The target is a YbhB/YbcL family Raf kinase inhibitor-like protein from Microbacteriaceae.

Target sequence: MENGVDGNDELSKERHDMKLSSTDFEDGGQLDTRHGKKFDNVSPQLAWTDLPSGTGSLALTMIDTDPVARGYVHWFVDGIPPVDREFHSGDGGAVPVGRELTAYAGPFPPSGTHEYVFTLYALDPSAPELSAKTTANELPRVVAGHVLATSELKVNFTNPNS

Starting minibinder sequence: QKEKKAKEELEIAKSLKRLLKALMKTSAKMFIILDKLRDKAREKGMSPEVIKAIRKIMKAVNKAWRAFRSMAKRLRKMIKKLRKELAKRRQ

Structure prediction before any mutation:
């Protein structure tokens, strides 16, 4: 029997293998205050691996998903070359690759704890070029039909004055 | 004749698209190398001038990659238009 399961299983596995991770926090964990807007405003380290074959570019979003925040966008980068690599801690505001459509602005929940979701999109080469005014909330609609995979990373930030 | 010109333009556009794809791949590999150099320079405590030079080169490669990608998108549209033109029979 060849090195393989049938082609259907391998295709499904490839679509689910892309992984977004960080050395600054665990998925579902707590983000240190140095990443907060009112503190050092340092973007966290993010790394991505196992991109789908045929990826033309990547896009990254960071959104406050708490209902109070109404989908506030904290970071949005598009046009990232499709290679396994990372943003180092602090690359936000002056990323070495891609285009920041929304420059990193760290968490600043008014009180308590909010959850922030980082989403990495692998886009095919035919995905439309985004306008400079495109918001991260519009991204799924604008690139509909061109998303090869997504990976999410979730983190909490607590206002230390609450 | 229009059809002959469209065929020649299609072949040139395909060749340019292949060239742009190769340039994009090379640029992407350069990002990996430059990022590893930046990591090593930070780890070894290299001067801010060295780290800034690496960042300037990364920004230049980023700008080039984005331009190649934009050009490739325009060529895809041109190829699509030329194929439609060729699919239409002329009298």
């Amino acid at each position: 029997m060849e090195n393989g399961v049938d082609g259907n299983d391998e295709l499904s596995k490839e679509r689910h293998d892309m992984k977004l991770s960080s050395t600054d926090f665990e998925d579902g964990g707590q983000l240190d205050t140095r990443h907060g807007k009112k503190f050092d405003n340092v973007s966290p380290q993010l790394a991505w691996t196992d991109l789908p074959s045929g990826t033309g570019s990547l896009a990254l979003t960071m959104i406050d998903t708490d209902p109070v925040a109404r989908g506030y966008v904290h970071w949005f980068v598009d046009g990232i070359p499709p290679v396994d690599r990372e943003f180092h801690s602090g690359d936000g505001g002056a990323v070495p690759v891609g285009r920041e459509l929304t420059a990193y602005a760290g968490p600043f929940p008014p009180s308590g704890t909010h959850e922030y979701v980082f989403t990495l999109y692998a886009l095919d080469p035919s995905a439309p070029e985004l306008s400079a005014k495109t918001t991260a909330n519009e991204l799924p609609r604008v690139v509909a039909g061109h998303v090869l995979a997504t990976s999410e990373l979730k983190v909490n930030f607590t206002n230390p004055n609450s | 004749q229009k059809e002959k010109k469209a065929k020649e333009e299609l072949e040139i556009a395909k060749s340019l698209k292949r060239l742009l794809k190769a340039l994009m791949k090379t640029s992407a590999k350069m990002f990996i190398i430059l990022d590893k150099l930046r990591d090593k320079a930070r780890e070894k405590g290299m001067s801010p001038e060295v780290i800034k030079a690496i960042r300037k080169i990364m920004k230049a490669v980023n700008k080039a990659w984005r331009a190649f990608r934009s050009m490739a998108k325009r060529l895809r549209k041109m190829i699509k238009k030329l194929r439609k033109e060729l699919a239409k029979r002329r009298q």

All structures and outcomes here are computed predictions, not experimental measurements.

## Variant 1

Q: Should I expect the binder replacements Asp39 to Ser and Lys73 to Gln to leave predicted binding intact, or change it?

A: Change it, for the better. In the binder's first helix, Asp39 hydrogen-bonds to target His88 but sits near the negative target Glu86. Ser gives up that bond and probably relieves the repulsion. In the second helix, Gln73 keeps a hydrogen bond to the target backbone at Ala127 and loses one at Pro125. Either replacement could be responsible, and both enter the running best.

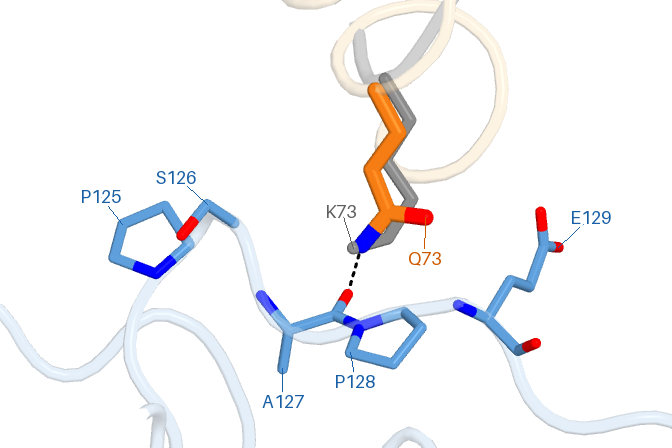
Binder Lys73 to Gln near target Pro125 and Ala127, with the old side chain gray, the new one orange and target residues blue. Throughout, dashed lines are the polar contacts of just the one model drawn; a bond that most other predictions lack is treated as absent in the text.

## Variant 2

Q: Claim: a binder with Arg69 to Trp, Ser70 to Asp and Gln73 to Asp is predicted to bind about as well as the running best. True or false?

A: False; predicted binding is far worse. The original second-helix residues hydrogen-bond to target Ser57, Glu129 and the Ala127 backbone, respectively. The variant cannot be placed reliably, so its contacts are unknown, though two new acids near target Glu129 could be repelled. None is kept.

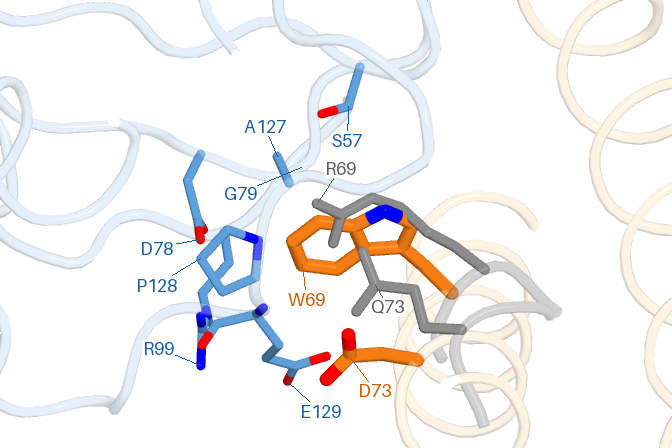
Binder Arg69 to Trp and Gln73 to Asp, with target Ser57, Ala127 and Glu129.

## Variant 3

Q: Would Lys36 to Ala, Ser39 to Lys and Gln73 to Ser in the binder disrupt binding?

A: No, predicted binding looks undisturbed. Position 36 makes no lasting contact either way. Lys39 rests against target His88, which Ser only grazes, while Ser73 loses the bond to target Ala127 and just brushes Glu129. A small gain and loss may cancel. The running best stands.

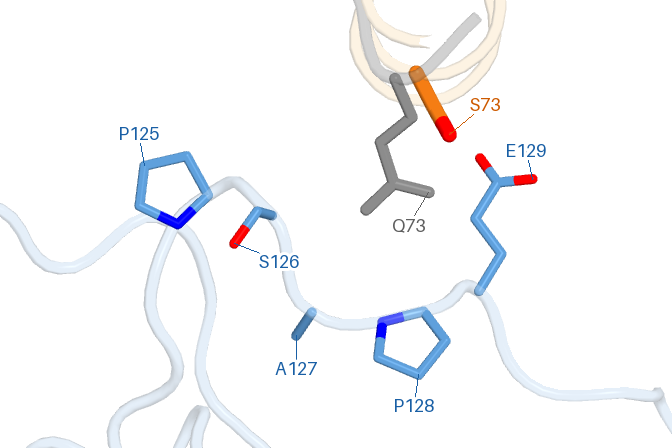
Binder Gln73 to Ser beside target Ala127 and Glu129.

## Variant 4

Q: Quick question: do Asp35 to Arg and Arg66 to Thr make the binder bind better?

A: No, it is predicted to bind far worse. Asp35 forms a salt bridge with target Arg85 and a hydrogen bond with His88. Arg35 loses both and, despite bonding to the target's Val83 backbone, puts positive charge beside Arg85, a likely penalty. Thr66 gives up Arg66's packing against target Gly98 and Arg99. Both replacements are dropped.

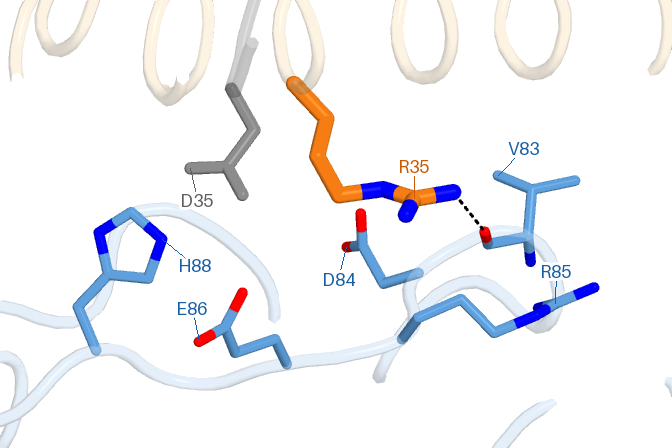
Binder Asp35 to Arg among target Val83, Arg85 and His88.

## Variant 5

Q: Should I expect binder Trp65 to Ile and Arg69 to Trp to preserve predicted binding, or change it?

A: Change it, much for the worse. The broad ring of Trp65 lies across target Ser57 and the loop from Gly79 to Pro82, and Arg69 hydrogen-bonds to that same serine. No dependable binding arrangement emerges for the variant, but Ile is plausibly too small to cover this surface. Neither replacement stays.

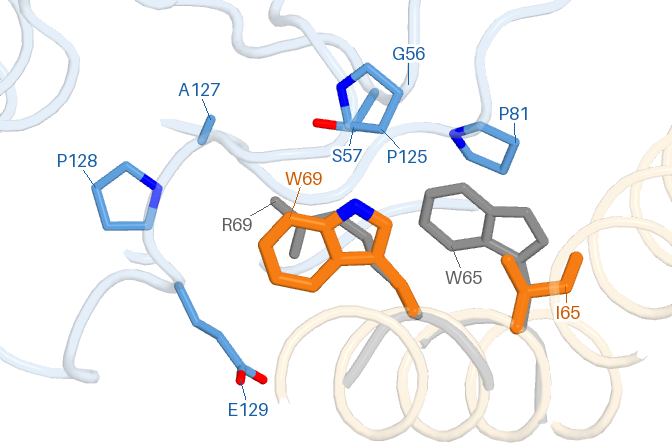
Binder Trp65 to Ile and Arg69 to Trp, overlaid on the earlier design's pose, near target Ser57 and Pro81.

## Variant 6

Q: Claim: the binder with Ile32 to Tyr and Trp65 to Ile roughly matches the running best in predicted binding. True or false?

A: False; it is predicted to bind far worse. Ile32 normally sits against target Val83, next to the stretch that binder Trp65 covers. The variant's placement is uncertain, and it is set aside. A second loss involving Ile65 suggests the ring matters, although the bulkier Tyr32 may also contribute.

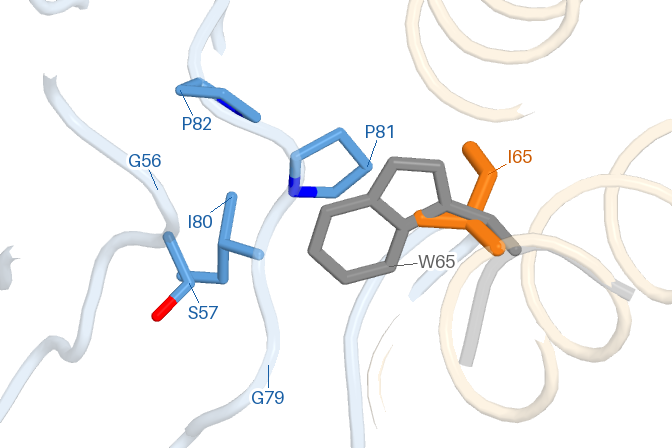
Binder Trp65 to Ile, overlaid on the earlier design's pose, with target Ser57 and Gly79 through Pro82.

## Variant 7

Q: Would binder Asp35 to Tyr, Arg69 to Tyr and Gln73 to Asp disrupt binding?

A: Yes, predicted binding is severely disrupted. The replaced residues make polar contacts from both helices, reaching target Arg85, His88, Ser57 and Ala127. Neutral Tyr35 cannot supply a salt bridge, but without a trustworthy model of the complex the damage cannot be localized. The running best is unchanged.

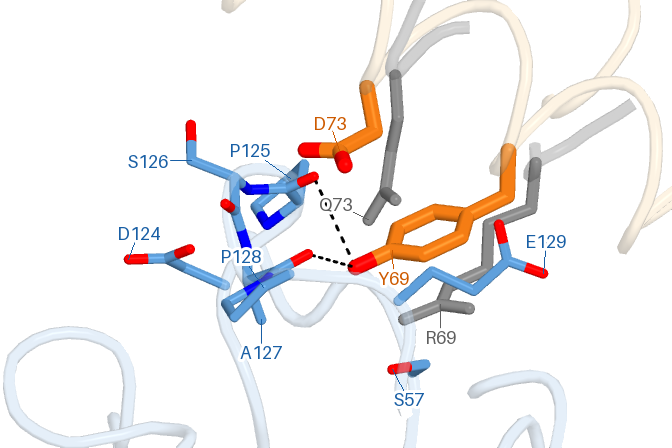
Binder Arg69 to Tyr and Gln73 to Asp near target Ser57, Ala127 and Glu129.

## Variant 8

Q: Quick question: do Asp35 to Arg and Met58 to Phe improve the binder's hold on the target?

A: No, modelled binding is worse. Arg35 still leans on target Arg85, but without a salt bridge. In the second helix, Phe58 extends Met's contact with target Pro96 to Val97. Elsewhere, binder Arg55 loses its bond to target Ala94, and binder Trp65 leaves target Ser57. The added packing apparently fails to cover these losses, and neither replacement is kept.

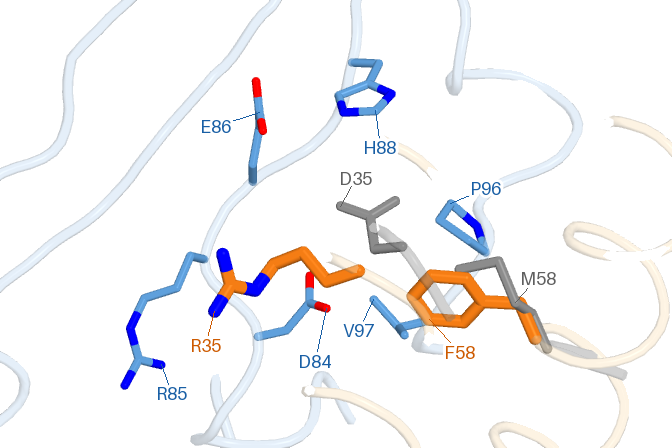
Binder Asp35 to Arg and Met58 to Phe, with target Arg85, Pro96 and Val97.

## Variant 9

Q: Should I expect binder Arg66 to Phe and Arg69 to Tyr to leave predicted binding intact, or alter it?

A: Alter it, greatly for the worse. Position 66 moves from target Gly98 and Arg99 to Gly79, shedding a like-charge pairing. Tyr69 still touches target Ser57 but lacks Arg's hydrogen bond. Rigid rings may fit here less well than flexible chains, though their effects cannot be separated. Both are discarded.

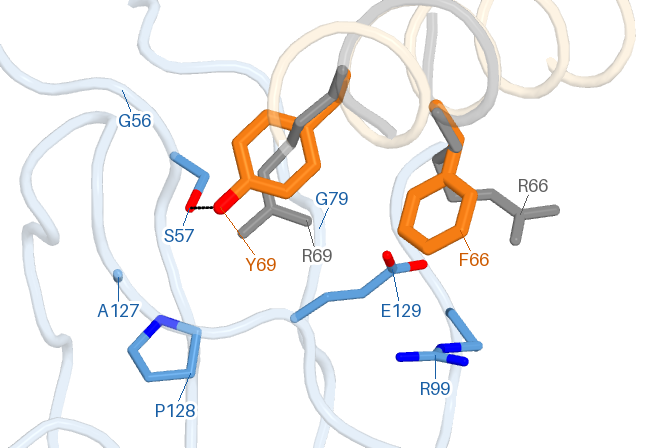
Binder Arg66 to Phe and Arg69 to Tyr beside target Ser57, Gly79 and Arg99.

## Variant 10

Q: Claim: with Asp35 to Pro and Arg69 to Glu, the binder's predicted affinity about equals the running best's. True or false?

A: False; predicted affinity is far lower. No credible bound arrangement appears, so explanations rest on general chemistry. Pro35 removes the charge partner of target Arg85 and may distort the first helix. Glu69 shortens and reverses the charge of the side chain that reaches target Ser57. Neither carries forward.

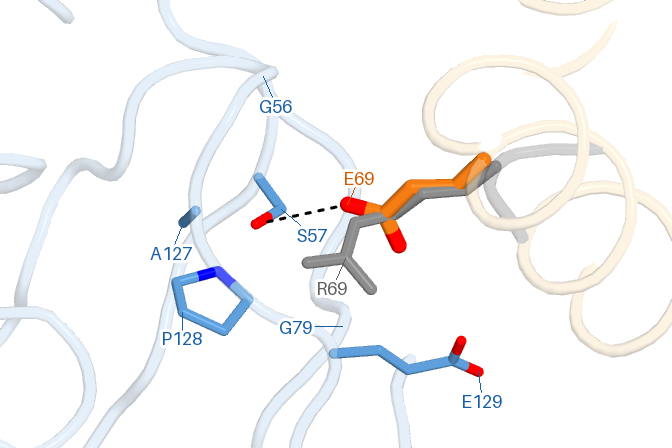
Binder Arg69 to Glu near target Ser57 and Glu129.

## Variant 11

Q: Would Asp35 to Leu and Arg66 to Phe in the binder disrupt binding?

A: Yes, computed binding falls sharply. Leu resembles Asp in shape, but its side chain can neither pair with target Arg85 nor hydrogen-bond to His88, which may explain the loss. The variant has no reliable position on the target, so Phe66's role near target Gly98 and Arg99 is unknown. Both are dropped.

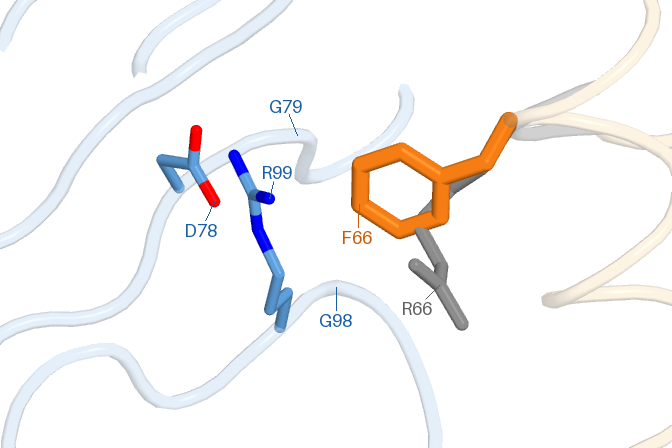
Binder Arg66 to Phe with target Gly79, Gly98 and Arg99.

## Variant 12

Q: Quick question: do Phe31 to Ile and Arg66 to Leu make the binder bind better?

A: Yes, predicted binding goes up. Ile31 keeps Phe's contact with target Val97 but not Pro81. Leu66 nestles against target Gly79 and Arg99, probably benefiting from packing without Arg66's repelling charge. Binder Arg55 trades its bond to target Ala94 for contact with Pro96, and binder Arg69 stops packing against target Ser57. Neither replacement is tested alone; both join the running best.

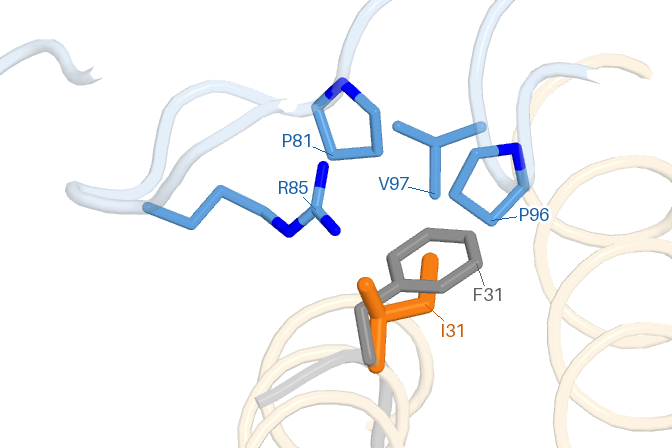
Binder Phe31 to Ile near target Pro81 and Val97.

## Variant 13

Q: Should I expect binder Arg38 to Tyr, Arg76 to Ser and Lys81 to Glu to leave predicted binding intact, or change it?

A: Change it, for the better. Arg38 touches target His88 and Pro96 and pairs with Asp91, but lies near the positive Arg85. Tyr38 keeps the His88 contact without that charge conflict. Binder Arg55 takes over the salt bridge to target Asp91, binder Ile31 reaches target Arg85, and binder Arg42 leaves target His88.

Ser76 loses a glancing contact with target Ser126, and binder position 81 has no steady contact either way. Relief of repulsion is a plausible but unisolated cause. All three enter the running best.

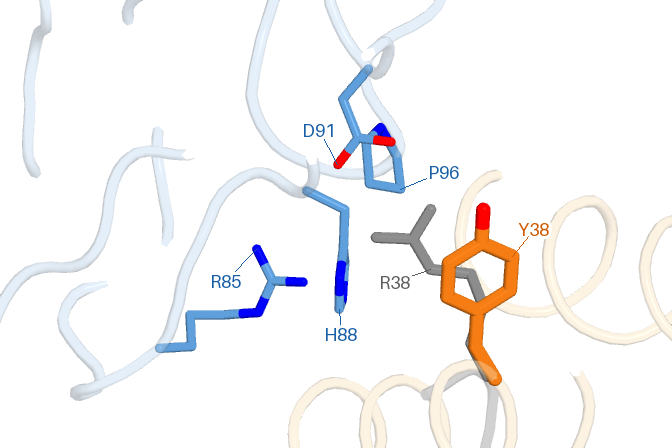
Binder Arg38 to Tyr among target Arg85, His88 and Asp91.

## Variant 14

Q: Claim: the binder with Lys2 to Arg, Glu11 to Ser and Asn62 to Ser binds about as well as the running best. True or false?

A: True, they are predicted to bind about equally. Positions 2 and 11 have no stable target contact before or after. Ser62 loses Asn's contact with target Pro96 but retains Val97 and the hydrogen bond to the Gly98 backbone, which seems sufficient. The running best stays.

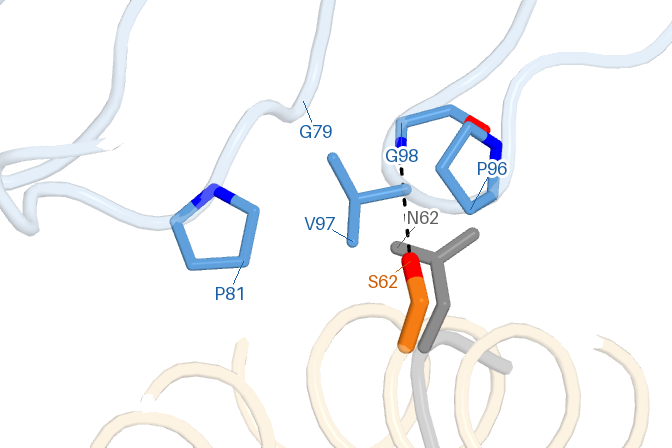
Binder Asn62 to Ser beside target Pro96, Val97 and Gly98.

## Variant 15

Q: Would binder Asp35 to His and Ser39 to Tyr disrupt binding?

A: Yes, predicted binding is much weaker. His35 bonds to target Asp84, abandoning Arg85 and His88. Tyr39 lies against target His88 and bonds to Asp91, while binder Tyr38 and Arg55 lose those respective partners. The new hydrogen bonds seem a poor exchange for the salt bridges. Neither replacement is retained.

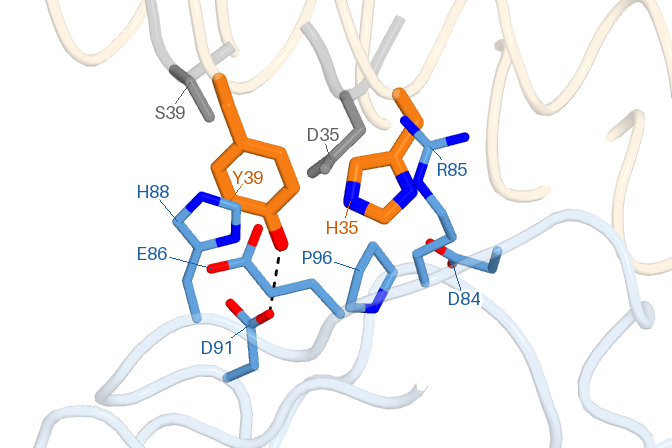
Binder Asp35 to His and Ser39 to Tyr, with target Asp84, Arg85, His88 and Asp91.

## Variant 16

Q: Quick question: do Ala28 to Val and Met58 to Ile help the binder bind?

A: No, it is expected to bind worse. Val28 firms up Ala's faint contact with target Val83, and Ile58 meets target Pro96 as Met does. However, binder Ile31 loses target Arg85, and binder Asp35 loses its bond to target His88. The branched side chains may nudge the first helix out of place. Both are dropped.

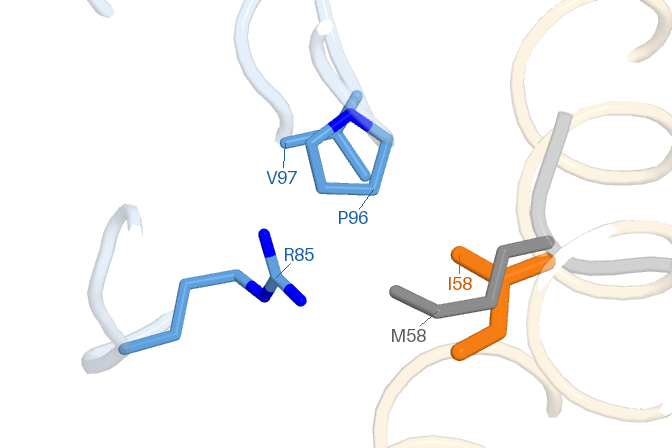
Binder Met58 to Ile near target Arg85, Pro96 and Val97.

## What the target wants from a binder

The overall best is variant 13, predicted to bind far better than the start. It carries Phe31 to Ile, Arg38 to Tyr, Asp39 to Ser, Arg66 to Leu, Lys73 to Gln, Arg76 to Ser and Lys81 to Glu.

Final sequence: QKEKKAKEELEIAKSLKRLLKALMKTSAKMIIILDKLYSKAREKGMSPEVIKAIRKIMKAVNKAWLAFRSMAQRLSKMIKELRKELAKRRQ

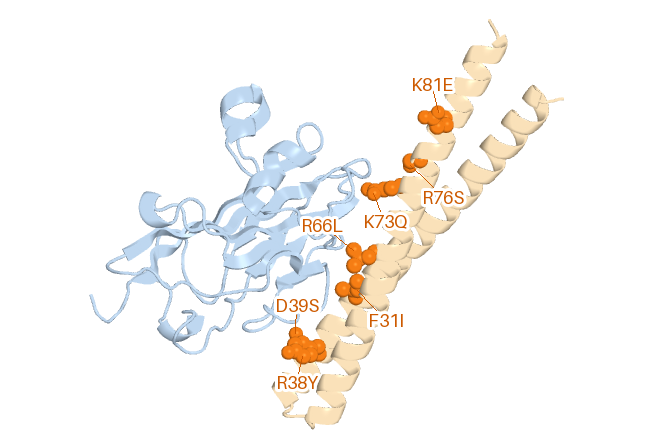
The final complex, with the target pale blue, the binder pale orange and side chains that differ from the start as orange spheres.

Because replacements always come in groups, preferences at single positions are inferences. On the binder's first helix, the predictions favor acidic Asp35 facing target Arg85 and His88, with hydrophobic Ile31 and Ile32 against target Pro81, Val97 and Val83. Neutral side chains at 38 and 39 avoid like charges at target Arg85 and Glu86, although Lys39 appears tolerated.

On the second helix, they favor Arg55 paired with target Asp91, flexible Met58 on target Pro96, and a small polar residue at 62 bonding to target Gly98. Broad Trp65 and aliphatic Leu66 cover the target loop beginning at Gly79, Arg69 meets target Ser57, and neutral, polar Ser70 and Gln73 reach the target loop from Pro125 to Glu129.

The predictions argue against replacing binder Asp35, Met58, Trp65 or Arg69, and against Phe at 66 or Asp at 70 or 73: every variant that includes such a change fares worse.